Interviewer: The target is an HTH arsR-type domain-containing protein, with this sequence: MNESTHGEKEKVLLVALKNDKHKRIILEILDNEQITHETLAGRVGVSAPTINWHIRHLKERGIVRADTNGRHTAYSIDHGYGELMHAIR

The starting binder is a nanobody: EVQLVESGGGLVQPGGSLRLSCTASGMISLILIMGWYRQAPGNQRELAATITLFGGTIYADSVKGRFTISRDKNTVYLQMNSLKPEDTAVYYCHLLRLPRTGPNEDYWGQGTQVTVSS

Modelled complex:
């Protein structure tokens, strides 16, 4: 199999999308730029601690960014995945 | 439900070419991967080629350089050149659909026979 180094983000995103919870989180953030942690947990239907666990994985892979502003954390898709996310819409 | 319509199989002489196609219809949003698997009598079903929504491709070693997979929206094609008797198999279209909610869904075609023989 031949894969270029430019294809690493594609592989990372493919693996994430195959995980049902990660997929749901990614799609919710894609639809709702700057979604708050509380709103995201509600939409995915899991507790706040549970969604933290999944989001940590997505942040570690570089897919999701978190912006913390005092009392709330909001999420967005990392700029480096923007082009790939266009294909998903 | 997703329906898969396969076409393009048949009988061909060694060295010949065939083009398979498979069109997905129905609930077709977020089809992440489409591809072709093949199964010869007495063997396990094996990957021939896949293509992702992003354009990335994977080929089995046995078909590299001879087969080309491509995708146009919800239709996947497999161009098979320089066919050999060992390519004789039933070829199955496969897709992986990712619903926005709920588990990922695998769909398989009914298969199309490719026979490479003198």
């Amino acid at each position: 199999m031949n894969e270029s180094t430019h294809g690493e983000k594609e592989k990372v995103l493919l693996v994430a999308l195959k995980n049902d919870k990660h997929k749901r989180i990614i799609l919710e953030i894609l639809d709702n730029e700057q979604i708050t942690h509380e709103t995201l947990a509600g939409r995915v239907g899991v507790s706040a601690p549970t969604i933290n666990w999944h989001i940590r994985h997505l942040k570690e892979r570089g897919i999701v960014r978190a912006d913390t502003n005092g009392r709330h954390t909001a999420y967005s898709i990392d700029h480096g995945y923007g082009e790939l996310m266009h294909a998903i819409r | 439900e997703v329906q898969l319509v396969e076409s393009g199989g048949g009988l061909v002489q060694p060295g010949g070419s065939l083009r398979l196609s498979c069109t997905a219809s129905g609930m077709i949003s977020l089809i992440l991967i489409m591809g072709w698997y093949r199964q010869a009598p007495g063997n396990q079903r094996e990957l021939a080629a896949t293509i992702t929504l992003f354009g990335g491709t994977i080929y089995a070693d046995s078909v590299k350089g001879r087969f080309t997979i491509s995708r146009d929206k919800n239709t996947v094609y497999l161009q098979m050149n320089s066919l050999k008797p060992e390519d004789t198999a039933v070829y199955y279209c496969h897709l992986l659909r990712l619903p926005r909610t709920g588990p990922n869904e695998d769909y398989w075609g009914q298969g199309t026979q490719v026979t490479v023989s003198s």

Where do they meet?

Designer: On a mostly helical surface. The binder's CDR1 and CDR2 loops cover a hydrophobic patch that includes the target's Leu13, Leu14, Leu17, Leu84 and Ile88, while CDR3 reaches the target's charged Lys18, Lys23 and Asp31. Numbering runs sequentially along each chain, without an antibody scheme. Every structure and effect on binding here comes from computation, not experiment.

Interviewer: What does the replacement L53Y do in CDR2?

Designer: It is predicted to weaken binding. The binder's Leu53 rests against the target's Ala87 and Ile88, whereas the tyrosine mutant cannot be placed reliably. A larger ring with a polar tip may fit this nonpolar spot poorly.

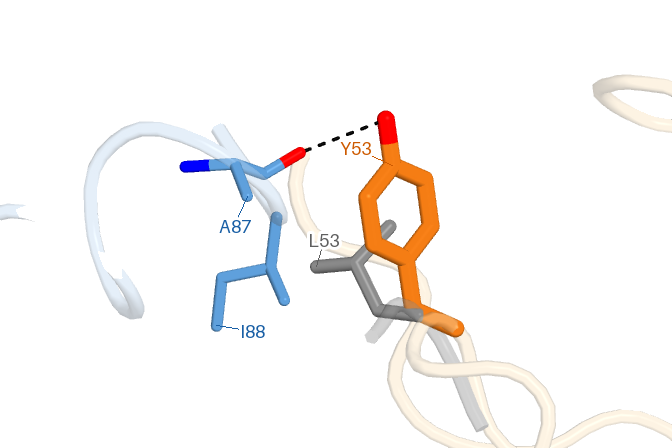
L53Y beside target Ala87 and Ile88, with the old side chain gray, the new one orange and target residues blue. In every panel, a dashed line is a polar contact in that particular model; only those that persist from model to model count as bonds in the text.

Interviewer: And reversing a charge in CDR3, with R100D?

Designer: Predicted affinity is about unchanged, so the starting design remains the current lead. Both side chains lie against the target's Leu27, but arginine forms a salt bridge with target Asp31 and aspartate with target Arg89. Either charge can apparently find a partner.

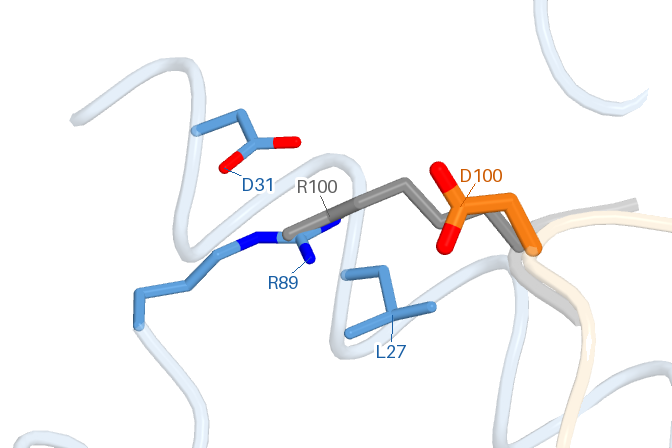
R100D with the target's Leu27, Asp31 and Arg89.

Interviewer: What about removing that charge with R100L?

Designer: That mutant scores below the current lead. Leucine could in principle suit the target's Leu27, but it cannot pair with Asp31, and no dependable binding arrangement emerges.

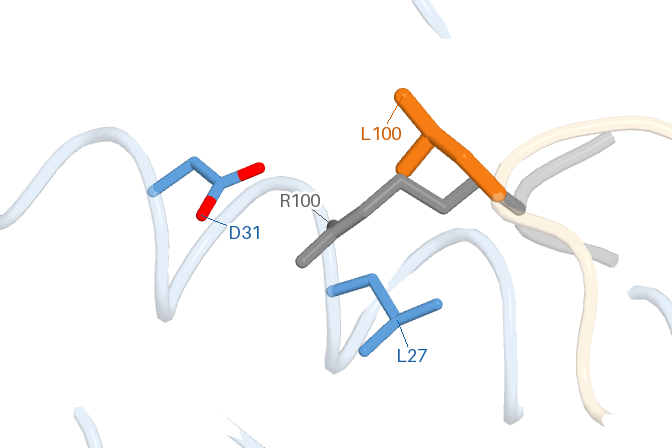
R100L near target residues Leu27 and Asp31.

Interviewer: How does the smaller R100V fare?

Designer: It gives a predicted loss too, with an uncertain position on the target. Valine is short and uncharged. Taken with leucine and aspartate, it suggests that a salt bridge matters more here than hydrophobic surface alone.

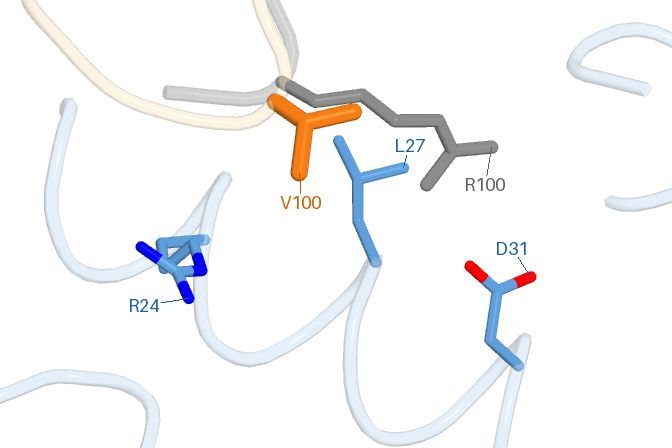
R100V with Arg24, Leu27 and Asp31 of the target.

Interviewer: What happens next door, with T101S?

Designer: The mutant scores about level with the current lead and is not kept. The binder's Thr101 has no consistent target contact, and serine only grazes the target's Arg24, so little seems to depend on the missing methyl group.

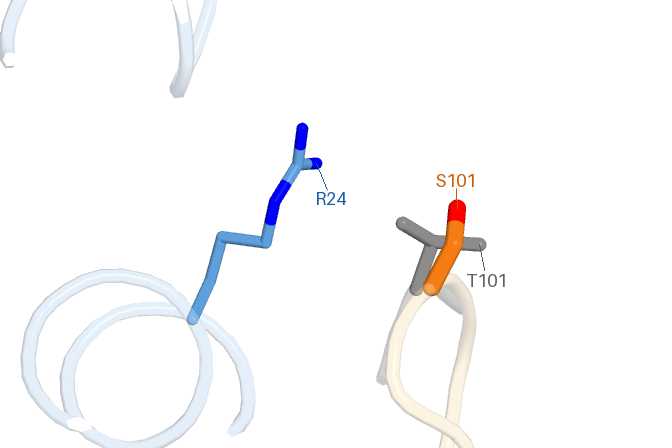
T101S and the target's Arg24.

Interviewer: And N104Y, further along CDR3?

Designer: Predicted affinity decreases sharply. The binder's Asn104 makes hydrogen bonds to the target's Lys23 and the backbone of Lys18, while the mutant has no trustworthy placement. Tyrosine probably cannot reproduce the close polar contacts of a compact amide.

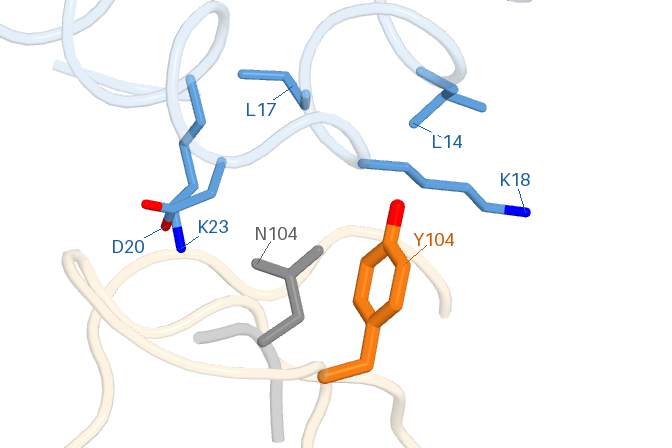
N104Y among target Leu14, Leu17, Lys18, Asp20 and Lys23.

Interviewer: What does T52S do in CDR2?

Designer: It is predicted to strengthen binding, and this mutant becomes the current lead. Serine sits against the target's Leu14 just as threonine does, so the contacts do not explain the gain. Dropping a methyl while keeping the hydroxyl might let the loop settle more comfortably.

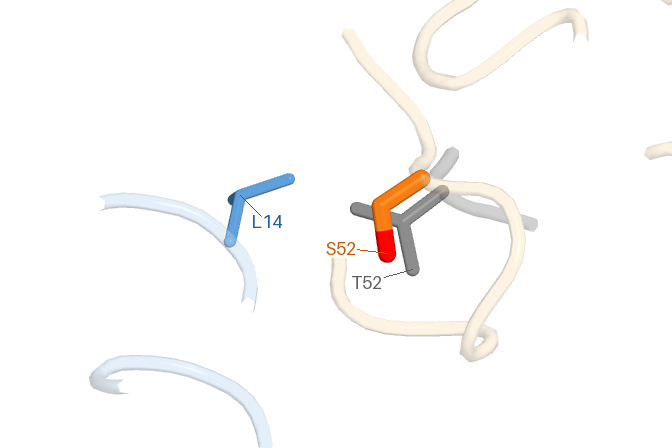
T52S next to the target's Leu14.

Interviewer: With Ser52 in the binder, how does F54L fare?

Designer: It brings a large predicted loss. The binder's Phe54, in CDR2, spans the target's Glu10 and Leu13 on one helix and Leu84, Ala87 and Ile88 on another. With leucine, the complex is poorly defined. I infer that bridging these helices takes the broad aromatic ring.

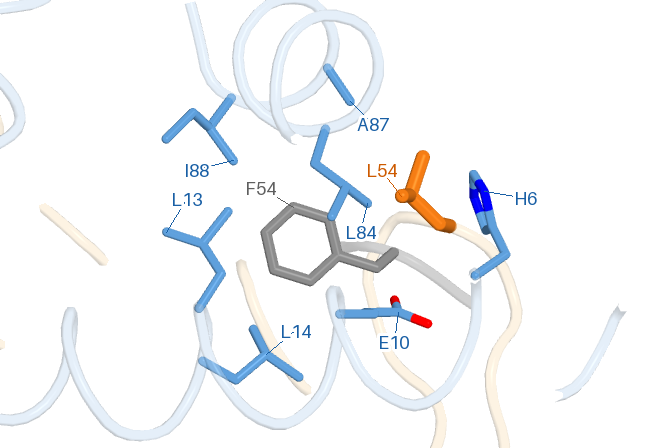
F54L amid target residues including Glu10, Leu13, Leu84, Ala87 and Ile88.

Interviewer: What about L96A in CDR3?

Designer: It scores far below the current lead. The binder's Leu96 leans on the target's Lys18, whose long carbon chain offers nonpolar surface despite its charged tip. Alanine may lose that contact or leave the loop unsupported, but its model is too uncertain to tell.

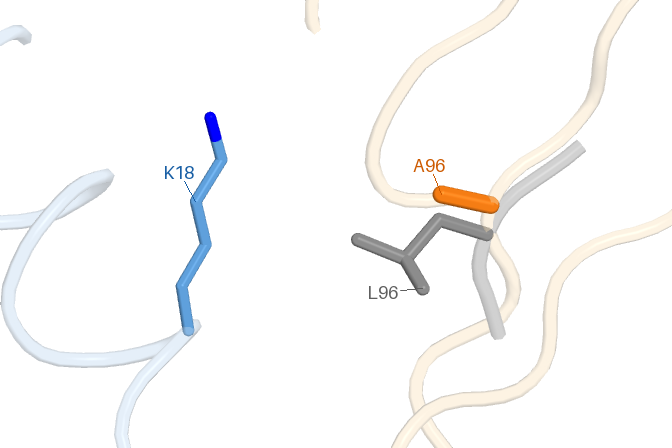
L96A beside Lys18 of the target.

Interviewer: And adding a side chain in CDR2, with G56I?

Designer: Predicted affinity increases, so G56I joins T52S in the current lead. Glycine hardly reaches the target's Glu10, whereas isoleucine nestles against both Glu10 and Lys11, plausibly along their carbon stems. That added packing seems to outweigh a lost contact between binder Leu96 and target Lys18.

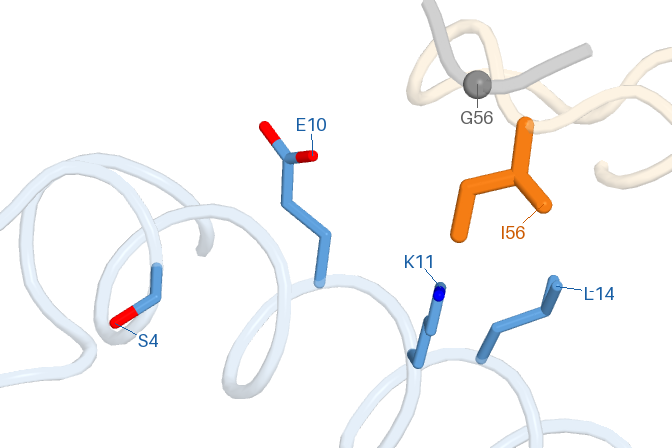
G56I with target Ser4, Glu10, Lys11 and Leu14.

Interviewer: In CDR1, what comes of L30F?

Designer: A predicted loss. In the current lead, Leu30 fits against the target's Ile88, but phenylalanine only brushes Ile88 and Arg89. The larger side chain makes poorer contact, perhaps because its rigid ring cannot approach at a suitable angle.

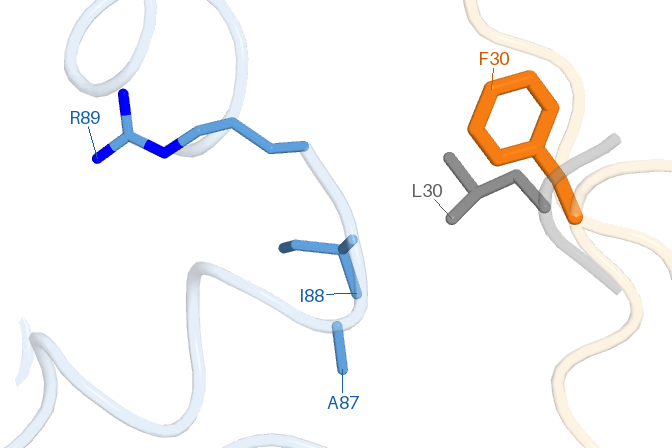
L30F near the target's Ala87, Ile88 and Arg89.

Interviewer: How does L53I compare, back in CDR2?

Designer: Predicted binding is essentially the same, and leucine stays. Both isomers contact the target's Ala87. Set beside the tyrosine result, this suggests that a medium aliphatic side chain suits the position, wherever it branches.

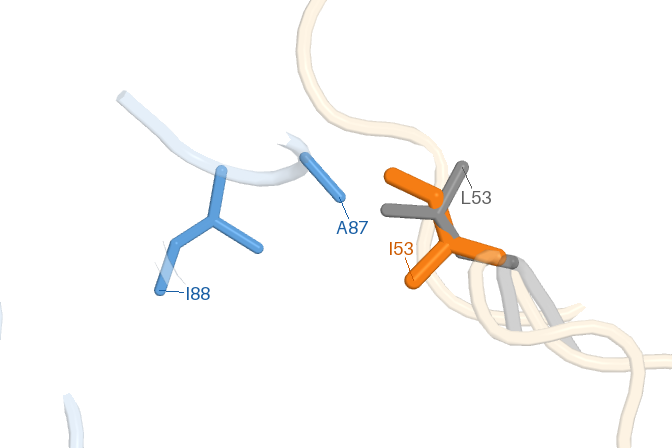
L53I alongside target Ala87 and Ile88.

Interviewer: What does F54L do now that the binder carries Ile56?

Designer: It is again predicted to weaken binding greatly. Here the binder's Phe54 touches the target's Glu10, Leu13, Leu14, Leu17, Leu84 and Ile88, and the leucine mutant has no clear docking position. The extra packing nearby does not appear to make the ring dispensable.

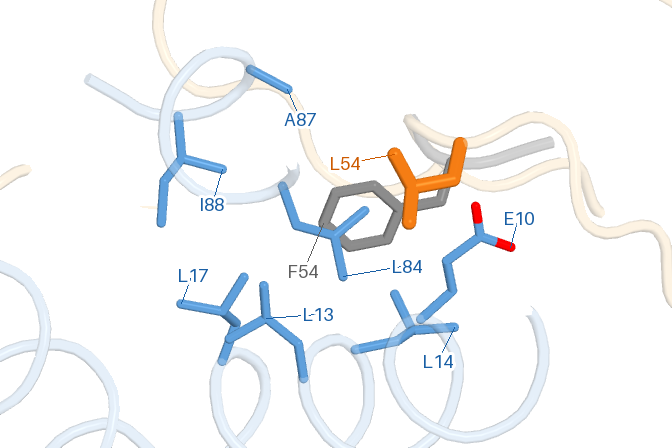
F54L laid onto the earlier design's pose, with target residues including Glu10, Leu13, Leu14, Leu17, Leu84 and Ile88.

Interviewer: And R100M in CDR3?

Designer: Predicted affinity decreases steeply. The binder's Arg100 now hydrogen-bonds to the backbone of target Ile88, besides contacting Leu27 and pairing with Asp31. Methionine has much of arginine's reach but lacks its charge and hydrogen-bond donors, and the mutant's placement is unreliable. That again points to a need for charge.

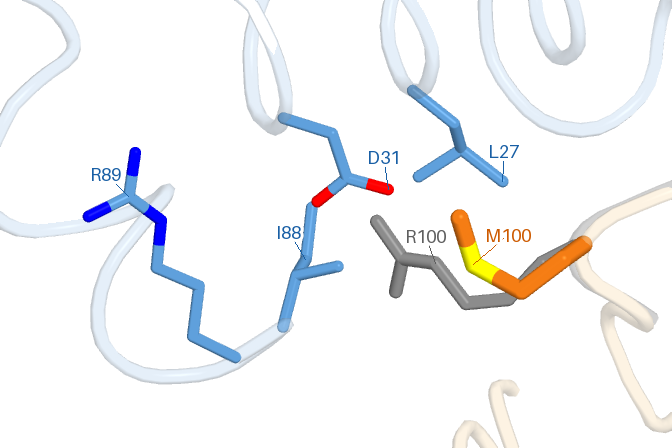
R100M with the target's Leu27, Asp31, Ile88 and Arg89.

Interviewer: What about introducing a charge in that loop with L98R?

Designer: The predicted loss is large. The binder's Leu98 lies against the target's Leu17 and Lys23, and no convincing complex appears with arginine. It would probably put a positive charge on a hydrophobic surface, close to a lysine that repels it.

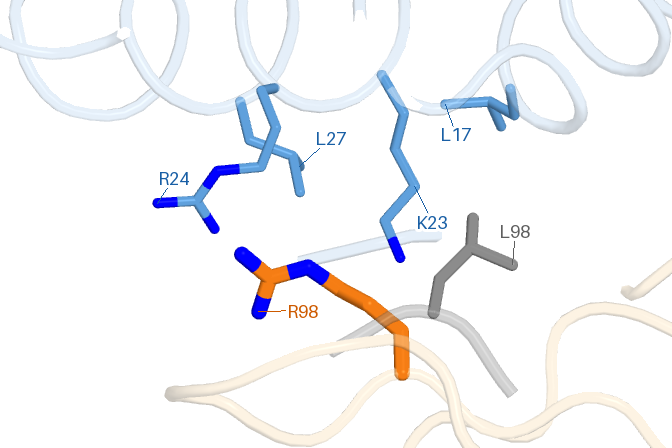
L98R among target Leu17, Lys23, Arg24 and Leu27.

Interviewer: How does L30I fare in CDR1?

Designer: It scores above the current lead and is carried forward with T52S and G56I. Isoleucine contacts the target's Ile88, as leucine does, while binder Asn104 loses hydrogen bonds to target Asp20 and the Lys18 backbone. These contacts leave the gain unexplained, though isoleucine's shape may suit the loop better than leucine's or phenylalanine's.

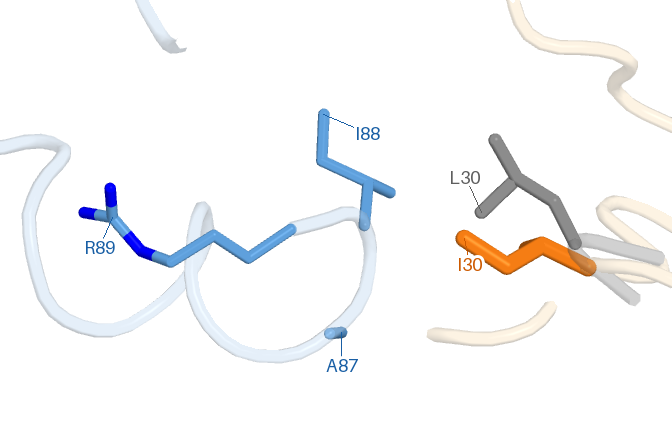
L30I beside Ala87, Ile88 and Arg89 of the target.

Interviewer: What does L32M do in the same loop?

Designer: It is predicted to weaken binding substantially, although methionine keeps leucine's contacts with the target's Leu14 and Leu17. Elsewhere, binder Phe54 trades target Leu17 for Ala87, and binder Leu96 and Asn104 regain contact with target Lys18. None of this clearly accounts for the loss, but methionine's greater flexibility may carry a cost.

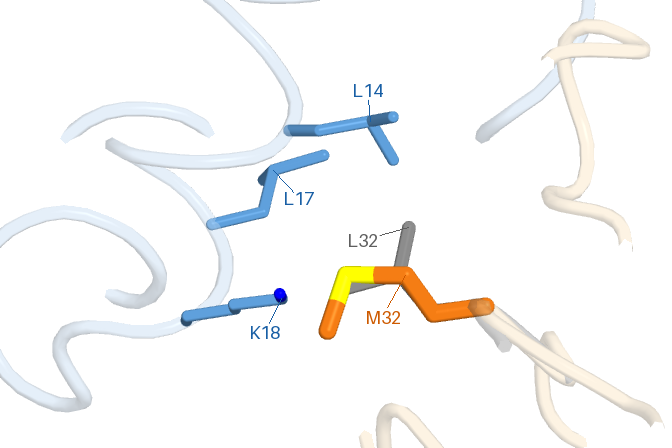
L32M with the target's Leu14, Leu17 and Lys18.

Interviewer: And L32I?

Designer: That mutant also scores far below the current lead. Isoleucine keeps the target's Leu14 but loses Leu17. Binder Phe54 likewise loses target Leu17, and binder Ile56 loses target Leu14. Together with methionine, this suggests that leucine's particular shape supports the packing around it.

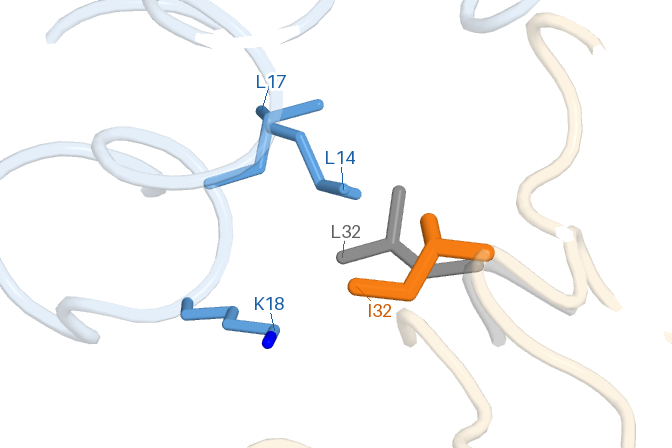
L32I near target Leu14, Leu17 and Lys18.

Interviewer: Which design comes out best overall?

Designer: The one carrying L30I, T52S and G56I. Its predicted affinity is far above the starting design's, with moderate confidence in the modelled interface.

Its sequence is: EVQLVESGGGLVQPGGSLRLSCTASGMISIILIMGWYRQAPGNQRELAATISLFGITIYADSVKGRFTISRDKNTVYLQMNSLKPEDTAVYYCHLLRLPRTGPNEDYWGQGTQVTVSS

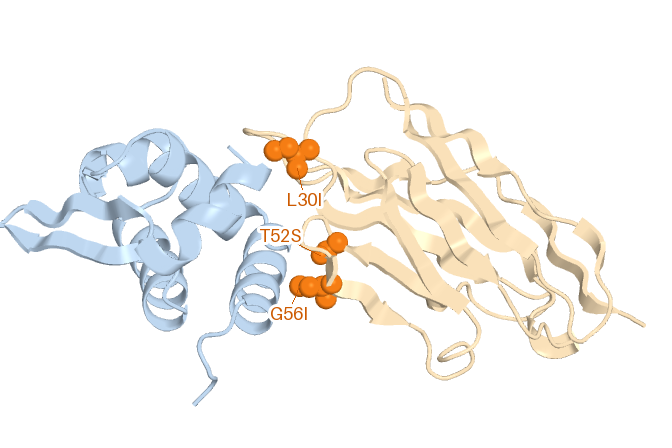
The whole final complex, with the target pale blue, the binder pale orange and the side chains changed by L30I, T52S and G56I as orange spheres.

Interviewer: So what does this target want from a binder?

Designer: The predictions favor closely fitted hydrophobic side chains over the target's Leu14, Leu17 and their neighbors. In the binder, that means the ring of Phe54, leucines at 32 and 98, and isoleucine at 56 to extend the packing toward target Glu10 and Lys11. They also favor isoleucine at binder position 30, a small serine at 52, and leucine or isoleucine at 53. Binder Leu96 seems worth keeping even though its target contact comes and goes.

On the polar side, they favor a charge at binder position 100, with arginine pairing with target Asp31, or aspartate with Arg89 in the starting background. They also favor the binder's compact Asn104, which joins the backbones of its Pro99 and Gly102 in hydrogen-bonding to target Lys23.

In the binder, the predictions argue against aromatic rings at 30, 53 and 104, nonpolar side chains at 100, arginine at 98, and smaller side chains at 54 or 96. At position 32, even methionine and isoleucine are expected to be poor substitutes for leucine.